Reading a minibinder's interface with HypA, mutation by mutation

A phenylalanine projecting from a short helix was the most distinctive residue of this site on the hydrogenase maturation factor HypA. Methionine, valine and leucine lay beside it, with polar residues and the start of the target's chain nearby. The binder was a 93-residue miniprotein that faced the site with two strands and its third helix. Every structure and binding effect described here was computed, and none came from a measurement.

Target sequence: MHEASIAATILERLGEHPDLAGRAIRVVRLRVGRLSTVVPANLEFMFGVLAEGTPLAGARLEIEEVPARAVCDACGTPFAVDDPVFLCPACGSGSVRLESGRELTIDSVETDERGTDERQEADGAHQGAGKGPGRE

Starting binder: QEEEEKERLKRLKKRLRELAKGIVDEEALRELEEFLNNGKFKEFEFEARFGNRIHRMILRKGSSPEDEIEQLEDIILFLEVFLEKREKRKKKQ

Folding the sequences together gives this model.
């Protein structure tokens, strides 16, 4: 993952959001998985530069790192992941699946015009903006 | 494939060195060179000014040639925009 591309995507998603049109955005809160290749300091800086000349100029990023967790394929044990070693602590198997640690989501946004930030409960989870599965 | 990746990396590193000359001092350029050419250096950090703020940028070594190419392409595109926007700010002042 690359910080410049991520920052550009965040700007596009927030610029397209109809509920934010015409508002001064102060803070954008992100959840970023620990196994992403994101360097938070780079992302914050790149977002600030890219936001210049857009409605998000001056907004801050606040980044929460999400822990990496996995489940062993051999014994089913769930465990926290310590890069660079992907070994099950219970059985020593190297066959594991990641359950978390690669997230990139917008958790909440604060604006100046209302001083509230409660608009992000579902859309920030990014279950896909495309409607639920059309099971047809 | 491998030869094309090596040539691409060489060109990207050259471009990054060129862009960095407009941003960092000579000591930081030497550190950048060590980072680009020496696998023992896993991070390169430099400071850049944008407006009234000074920001620290951190580059990290990619885990594969493809990862390194993607990272270099990303930072180069960013620095090109950074320098362009910095120049525009100077003209408006």
């Amino acid at each position: 993952m690359h910080e410049a591309s991520i920052a550009a995507t965040i700007l596009e998603r927030l610029g397209e959001h109809p509920d934010l049109a015409g508002r001064a955005i102060r803070v954008v809160r992100l959840r970023v998985g620990r196994l992403s290749t994101v360097v938070p300091a780079n992302l914050e800086f790149m977002f600030g530069v890219l936001a210049e000349g857009t409605p998000l100029a001056g907004a801050r990023l606040e980044i929460e790192e999400v822990p990496a967790r996995a489940v062993c394929d051999a014994c089913g044990t769930p465990f926290a992941v310590d890069d660079p070693v992907f070994l099950c602590p219970a059985c020593g198997s190297g066959s594991v699946r990641l359950e978390s640690g690669r997230e990139l989501t917008i958790d909440s946004v604060e604006t100046d015009e209302r001083g509230t930030d409660e608009r992000q409960e579902a859309d920030g989870a990014h279950q896909g903006a495309g409607k639920g599965p059309g099971r047809e | 494939q491998e030869e094309e990746e090596k040539e691409r990396l060489k060109r990207l590193k050259k471009r990054l060195r060129e862009l960095a000359k407009g941003i960092v001092d000579e000591e930081a350029l030497r550190e950048l060179e060590e980072f680009l050419n020496n696998g023992k250096f896993k991070e390169f950090e430099f400071e850049a000014r944008f407006g009234n703020r000074i920001h620290r940028m951190i580059l990290r070594k990619g885990s594969s040639p493809e990862d390194e190419i993607e990272q270099l392409e990303d930072i180069i595109l960013f620095l090109e925009v950074f320098l362009e926007k910095r120049e525009k700010r100077k003209k408006k002042q």

A script chose the mutations, always in the binder, and each mutant was compared with the working design, the best one found up to that point. Mutations came in pairs, so an outcome belonged to both together.

Mutant 1. Changing leucine 59 to asparagine and aspartate 74 to arginine gave a binder predicted to bind far worse. Asp74, on the third helix, had hydrogen-bonded to the target's backbone at Glu3, Ala4 and Ser5, and to the Ser5 side chain. A carboxylate suits the exposed amides at the start of a helix, and arginine cannot accept their hydrogen bonds. Leu59, on the second strand, had no lasting target contact. The mutant could not be placed reliably and was dropped.

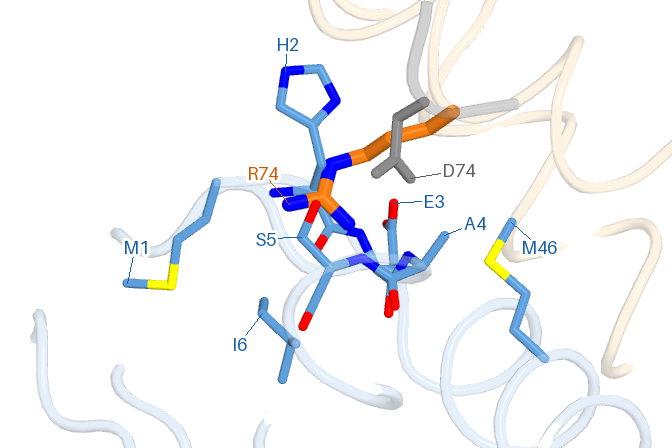
Aspartate 74 to arginine, overlaid on the earlier pose near target Met1 to Ile6, with the old side chain gray, the new one orange and target residues blue. These views use one predicted model apiece and draw its polar contacts as dashes; the text counts only contacts that most of the models share.

Mutant 2. After histidine 55 to methionine and isoleucine 58 to alanine, affinity was expected to decrease. On the second strand, His55 had rested against target Phe45, while the Ile58 backbone hydrogen-bonded to target Asn42. Alanine keeps that backbone but favors strands less, and methionine offers no ring, so either might have contributed. No dependable pose emerged, and the working design stood.

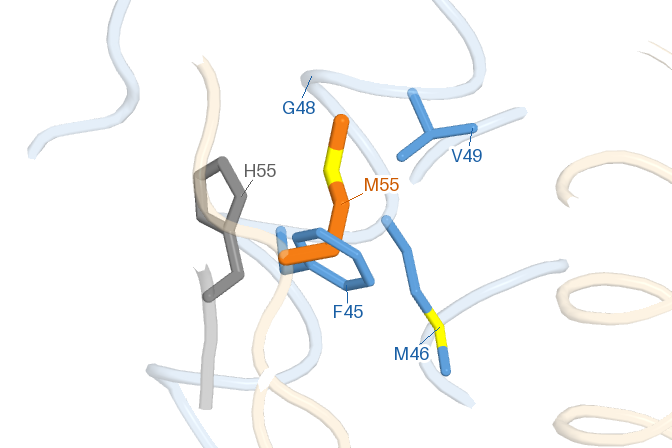
Histidine 55 to methionine, overlaid on the earlier pose beside target Phe45, Met46, Gly48 and Val49.

Mutant 3. For histidine 55 to aspartate with methionine 57 to tryptophan, modelled binding deteriorated sharply. Met57, also on the second strand, had fitted against target Asn42, Phe45 and Met46. Tryptophan may have been too bulky there, and aspartate put a charge where His55 had met the target's Phe45 ring. The pose was too uncertain to check either idea, and the pair was discarded.

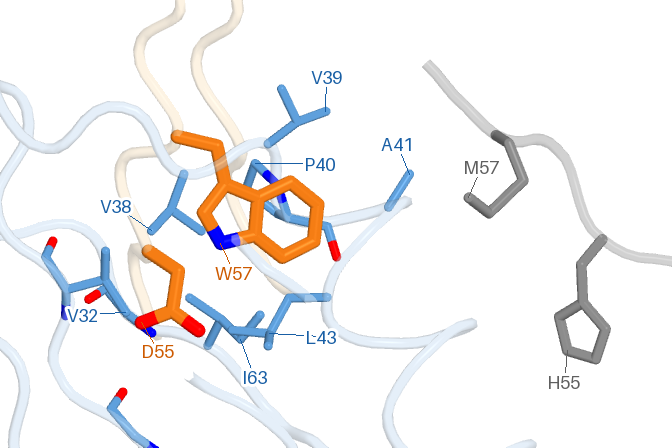
Methionine 57 to tryptophan and histidine 55 to aspartate, overlaid on the earlier pose, with target residues including Val38 to Ala41 and Leu43.

Mutant 4. Next came phenylalanine 50 to isoleucine and glutamate 70 to glutamine: predicted binding went far down. Phe50, on the first strand, had covered target Val49 and Glu52, and Glu70, on the third helix, had touched target His2. Both mutations looked mild, but isoleucine lacks a ring's reach and glutamine lacks the charge. With no trustworthy pose, the cause stayed open. Neither was kept.

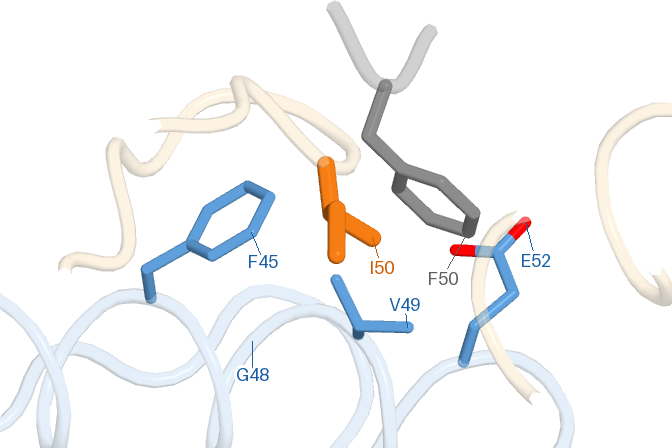
Phenylalanine 50 to isoleucine, overlaid on the earlier pose near target Phe45, Gly48, Val49 and Glu52.

Mutant 5. Swapped into the working design, methionine 57 to phenylalanine and arginine 60 to proline boosted predicted binding. Phe57 met the same target residues as the methionine, Asn42, Phe45 and Met46, perhaps fitting them more firmly with its rigid ring. Pro60, further along the strand, gave up the arginine's contact with target Val39. Elsewhere, the binder's Phe50 and Arg53 both reached target Phe45, and Arg53 hydrogen-bonded to the target's Glu44 backbone. This mutant became the working design.

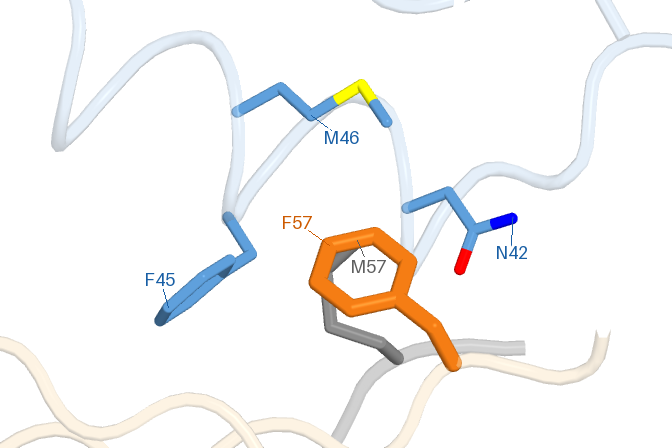
Methionine 57 to phenylalanine beside target Asn42, Phe45 and Met46.

Mutant 6. With glutamate 4 to arginine and aspartate 74 to serine applied, computed binding was greatly reduced. Position 4, on the binder's first helix, made no steady target contact in either form. Ser74 touched target Met1 and His2 and hydrogen-bonded to the Met1 backbone, but the aspartate's bonds to target Glu3, Ala4 and Ser5 vanished, as did the bond from binder Arg53 to target Glu44. A short, neutral hydroxyl was probably a poor substitute for the carboxylate. The pair was set aside.

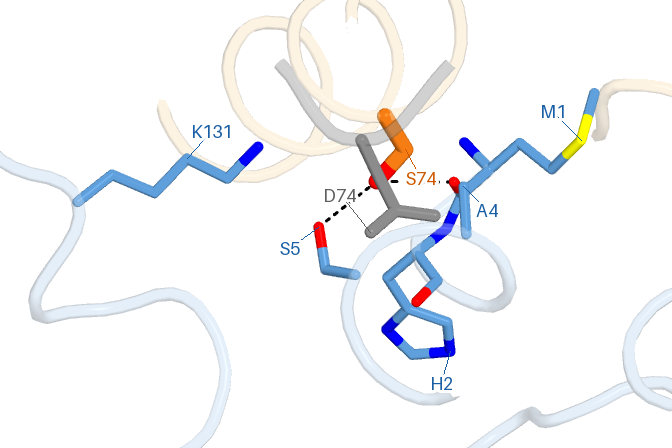
Aspartate 74 to serine, with the old binder overlaid on the new pose, near target Met1, His2, Ala4 and Ser5.

Mutant 7. The mutant carrying arginine 53 to isoleucine and lysine 85 to proline was predicted to bind much more weakly. Lys85, on the third helix, had hydrogen-bonded to the target backbone at Leu50 and Glu52, where a helix ends and leaves carbonyls available. Proline cannot donate such bonds and tends to break helices. Isoleucine likewise could not replace the bond from Arg53, on the second strand, to target Glu44. The mutant found no convincing pose and was dropped.

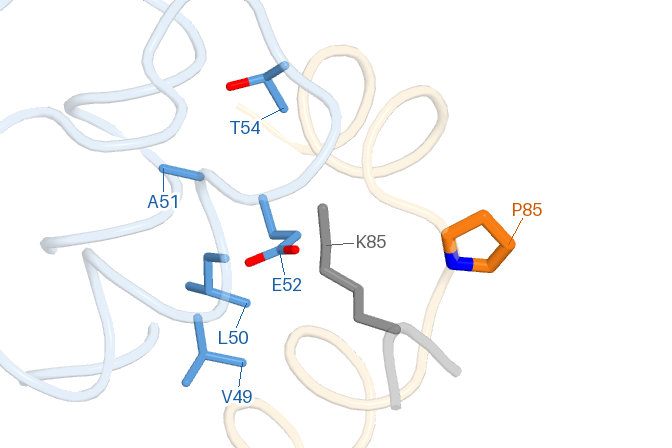
Lysine 85 to proline, overlaid on the earlier pose beside target Val49 to Glu52.

Mutant 8. Following phenylalanine 50 to arginine and arginine 89 to histidine, affinity was expected to fall steeply. Phe50 had lain against target Phe45, Val49 and Glu52, and Arg89, late in the third helix, had formed a salt bridge with that glutamate. The mutations put a charge beside a greasy surface and left a shorter, mostly neutral partner for the glutamate, both plausible costs. The placement was unreliable, and the working design was retained.

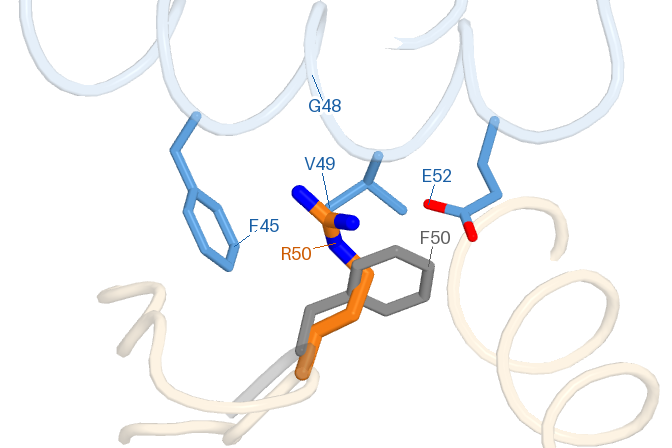
Phenylalanine 50 to arginine, overlaid on the earlier pose near target Phe45, Val49 and Glu52.

Mutant 9. For phenylalanine 78 to serine with phenylalanine 82 to glutamine, predicted binding worsened greatly. These rings sat one turn apart on the third helix, both against target Phe45 and Val49, with Phe78 also reaching target Met46. Polar replacements presumably left that hydrophobic patch poorly covered, though no credible pose was available to show it. Both rings stayed in the working design.

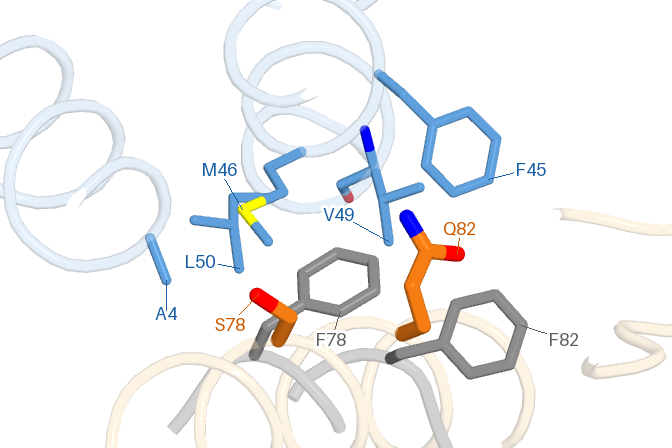
Phenylalanine 78 to serine and phenylalanine 82 to glutamine, overlaid on the earlier pose near target Phe45, Met46 and Val49.

Mutant 10. Then came aspartate 74 to phenylalanine and leucine 77 to tyrosine: modelled binding dropped a long way. Phe74 leaned on target Met1 and Ser5 but made none of the aspartate's hydrogen bonds. One turn along, Leu77 had touched target Ala4 and Ser5, whereas Tyr77 met target Ala8. Binder Arg53 also lost its bond to target Glu44. Added bulk apparently did not make up for the polar bonds, and the mutant was discarded.

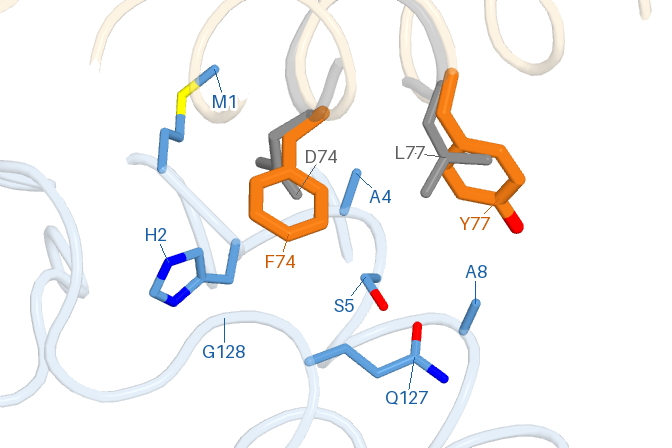
Aspartate 74 to phenylalanine and leucine 77 to tyrosine, with the old binder overlaid on the new pose, near target Met1, Ala4, Ser5 and Ala8.

Mutant 11. Introduced into the working design, alanine 48 to tryptophan and phenylalanine 78 to leucine severely impaired predicted binding. Ala48, on the first strand, already touched target Phe45, so tryptophan may have had no room. Leucine kept position 78 hydrophobic but was shorter and branched. Lacking a reliable pose, the mutant could not show which mattered, and it was not kept.

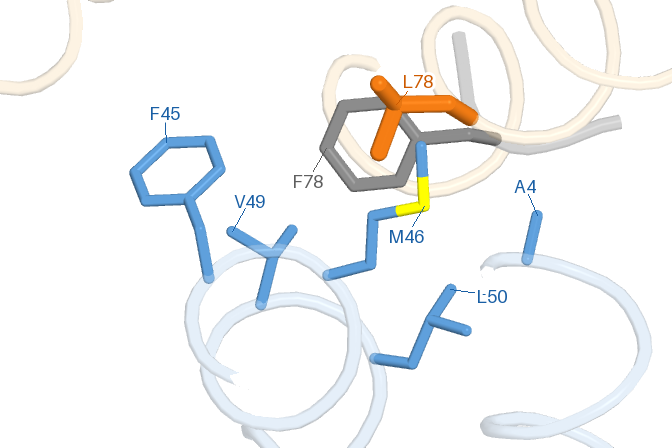
Phenylalanine 78 to leucine, overlaid on the earlier pose near target Phe45, Met46, Val49 and Leu50.

Mutant 12. With isoleucine 54 to tryptophan and lysine 85 to asparagine in place, expected binding was much reduced. Ile54, on the second strand, had only grazed target Phe45. Asparagine can donate hydrogen bonds but may have been too short to reach the target's Leu50 and Glu52 backbone as lysine had. The pose was uncertain and the tryptophan's effect unknown. Neither went forward.

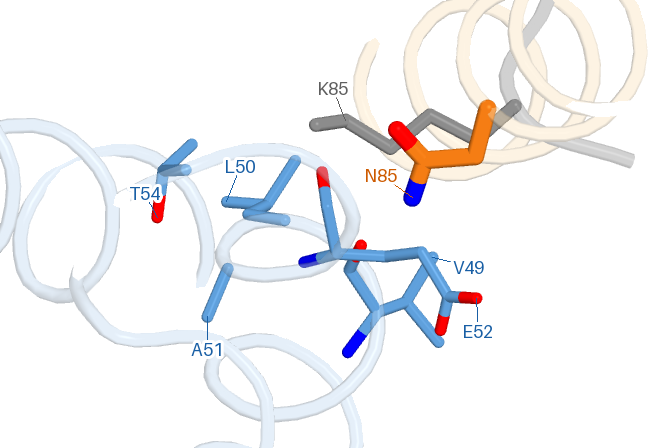
Lysine 85 to asparagine, overlaid on the earlier pose beside target Val49 to Glu52.

Mutant 13. The arginine 53 to glutamine and phenylalanine 78 to tryptophan mutant was predicted to bind far less well. Glutamine offered less reach toward target Glu44 and Phe45, while tryptophan's double ring may have crowded target Phe45, Met46 and Val49. Neither explanation could be confirmed without a dependable pose, and the working design stood.

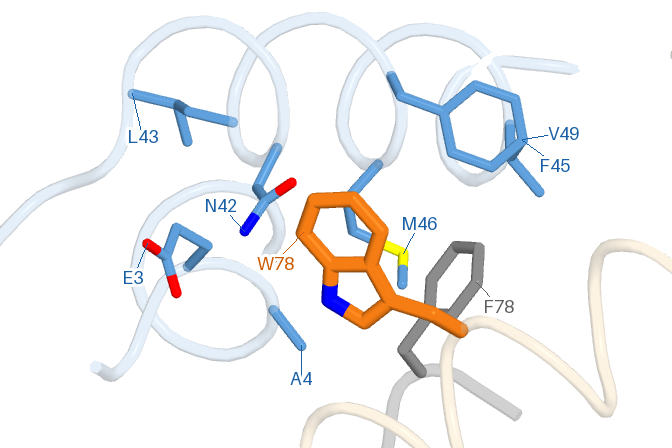
Phenylalanine 78 to tryptophan among target Asn42, Phe45, Met46 and Val49.

Mutant 14. After isoleucine 58 to arginine and phenylalanine 82 to methionine, affinity was expected to decrease greatly. In this working design Ile58 only brushed target Met1, so its contacts explained little. Methionine preserved the greasiness of position 82 but removed the flat ring that had faced target Phe45 and Val49, a possible cost. The mutant had no clear placement and was dropped.

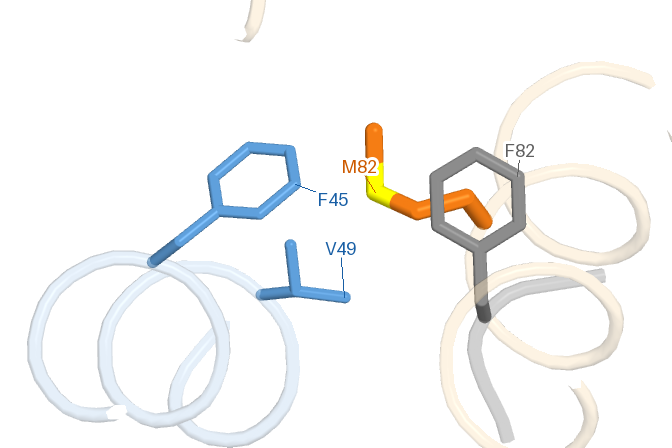
Phenylalanine 82 to methionine beside target Phe45 and Val49.

Mutant 15. For aspartate 74 to arginine with valine 81 to leucine, computed binding deteriorated badly. Leu81, on the third helix, touched target Leu50 just as valine had. Arg74 hydrogen-bonded to target His2 but lost the bonds to target Glu3, Ala4 and Ser5. The binder also lost contacts from Arg53 to target Glu44, Phe57 to target Met46 and Glu70 to target His2. Removing the like charge beside target Glu3 seemingly did not repay those losses, and the pair was set aside.

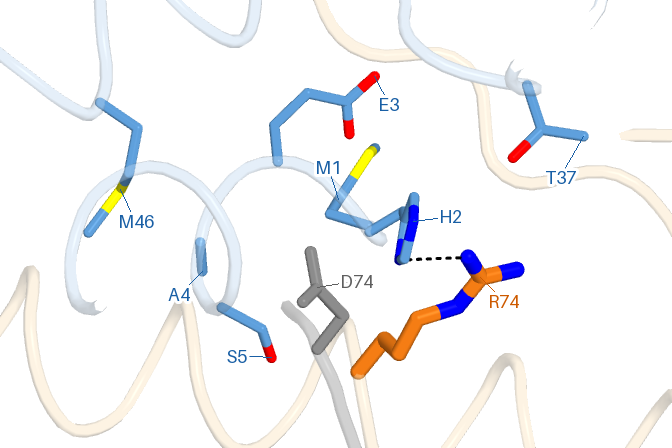
Aspartate 74 to arginine near target Met1, His2, Glu3, Ala4 and Ser5.

Mutant 16. Next were histidine 55 to tyrosine and phenylalanine 78 to methionine: predicted binding went up, and the pose shifted. His55 had touched target Ala41 and Phe45 and hydrogen-bonded to target Asn42; Tyr55 instead lay across target Glu44, Phe45 and Gly48, where the glycine leaves room for a ring. Met78 kept target Phe45 and Met46 and exchanged Val49 for Asn42, its flexible chain perhaps easing the shift.

Binder Ile58 gained target Val39 and recovered its backbone bond to target Asn42, and binder Val81 reached target Met46. Binder Ala48 and Phe50 left target Phe45, and binder Arg53 lost its bond to target Glu44, so those contacts were evidently dispensable in this pose. Both mutations entered the working design.

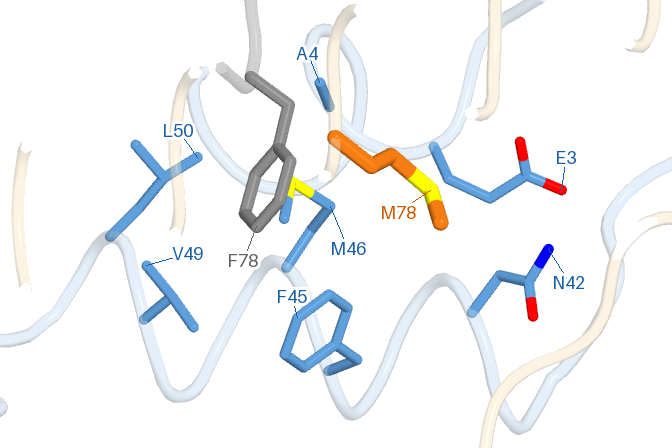
Phenylalanine 78 to methionine among target Asn42, Phe45, Met46 and Val49.

Mutant 17. Swapped into the working design, serine 63 to lysine and lysine 92 to arginine left predicted binding about the same. Position 63, in a loop, had no lasting target contact either way. At the end of the third helix, Lys92 had skimmed target Gly53 and Arg92 skimmed target Glu52. Both positions were probably too peripheral to matter, and the working design was retained.

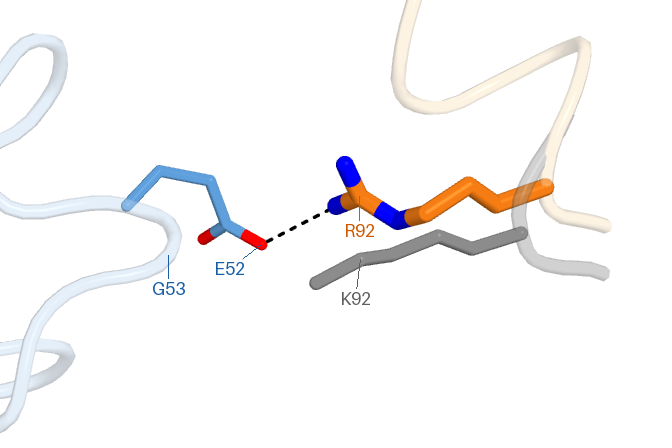
Lysine 92 to arginine near target Glu52 and Gly53.

The best design overall was mutant 16, carrying Tyr55, Phe57, Pro60 and Met78. Its interface was modelled with confidence, and it was predicted to bind far better than the starting design.

Final binder: QEEEEKERLKRLKKRLRELAKGIVDEEALRELEEFLNNGKFKEFEFEARFGNRIYRFILPKGSSPEDEIEQLEDIILMLEVFLEKREKRKKKQ

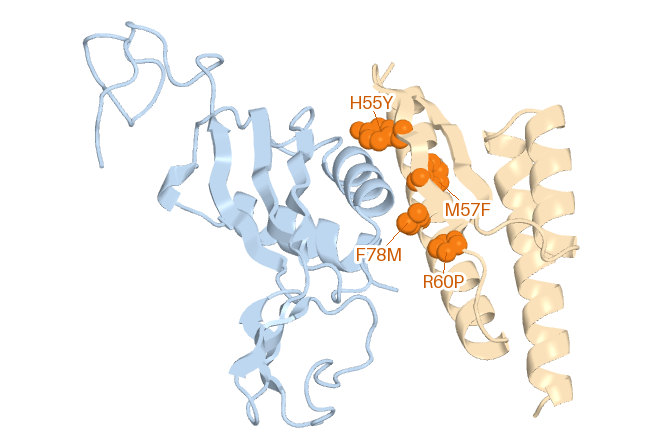
The final complex, with the target pale blue, the binder pale orange and side chains that differ from the start as orange spheres.

The predictions favored, above all, a hydrophobic cover for target Phe45 and its neighbors Met46, Val49 and Leu50. The binder supplied rings at positions 50, 55, 57 and 82, methionine at 78 and valine at 81, while the backbone of Ile58 hydrogen-bonded to target Asn42. At one edge, the favored residues were long and positive: Lys85 for the target's backbone at Glu52, and Arg89 for that glutamate's side chain. At the other, Leu77 met target Ala4, and aspartate outperformed every replacement at 74. Its hydrogen bonds were absent from the final pose, however, leaving only a like charge near target Glu3, so its value there remained untested.

The predictions argued against charged or small polar side chains over the hydrophobic patch, tryptophan at 48, 54, 57 or 78, and shorter residues at 85 and 89. Since each was tried alongside another mutation, these were cautions drawn from pairs, and the effect of any one alone remained unknown.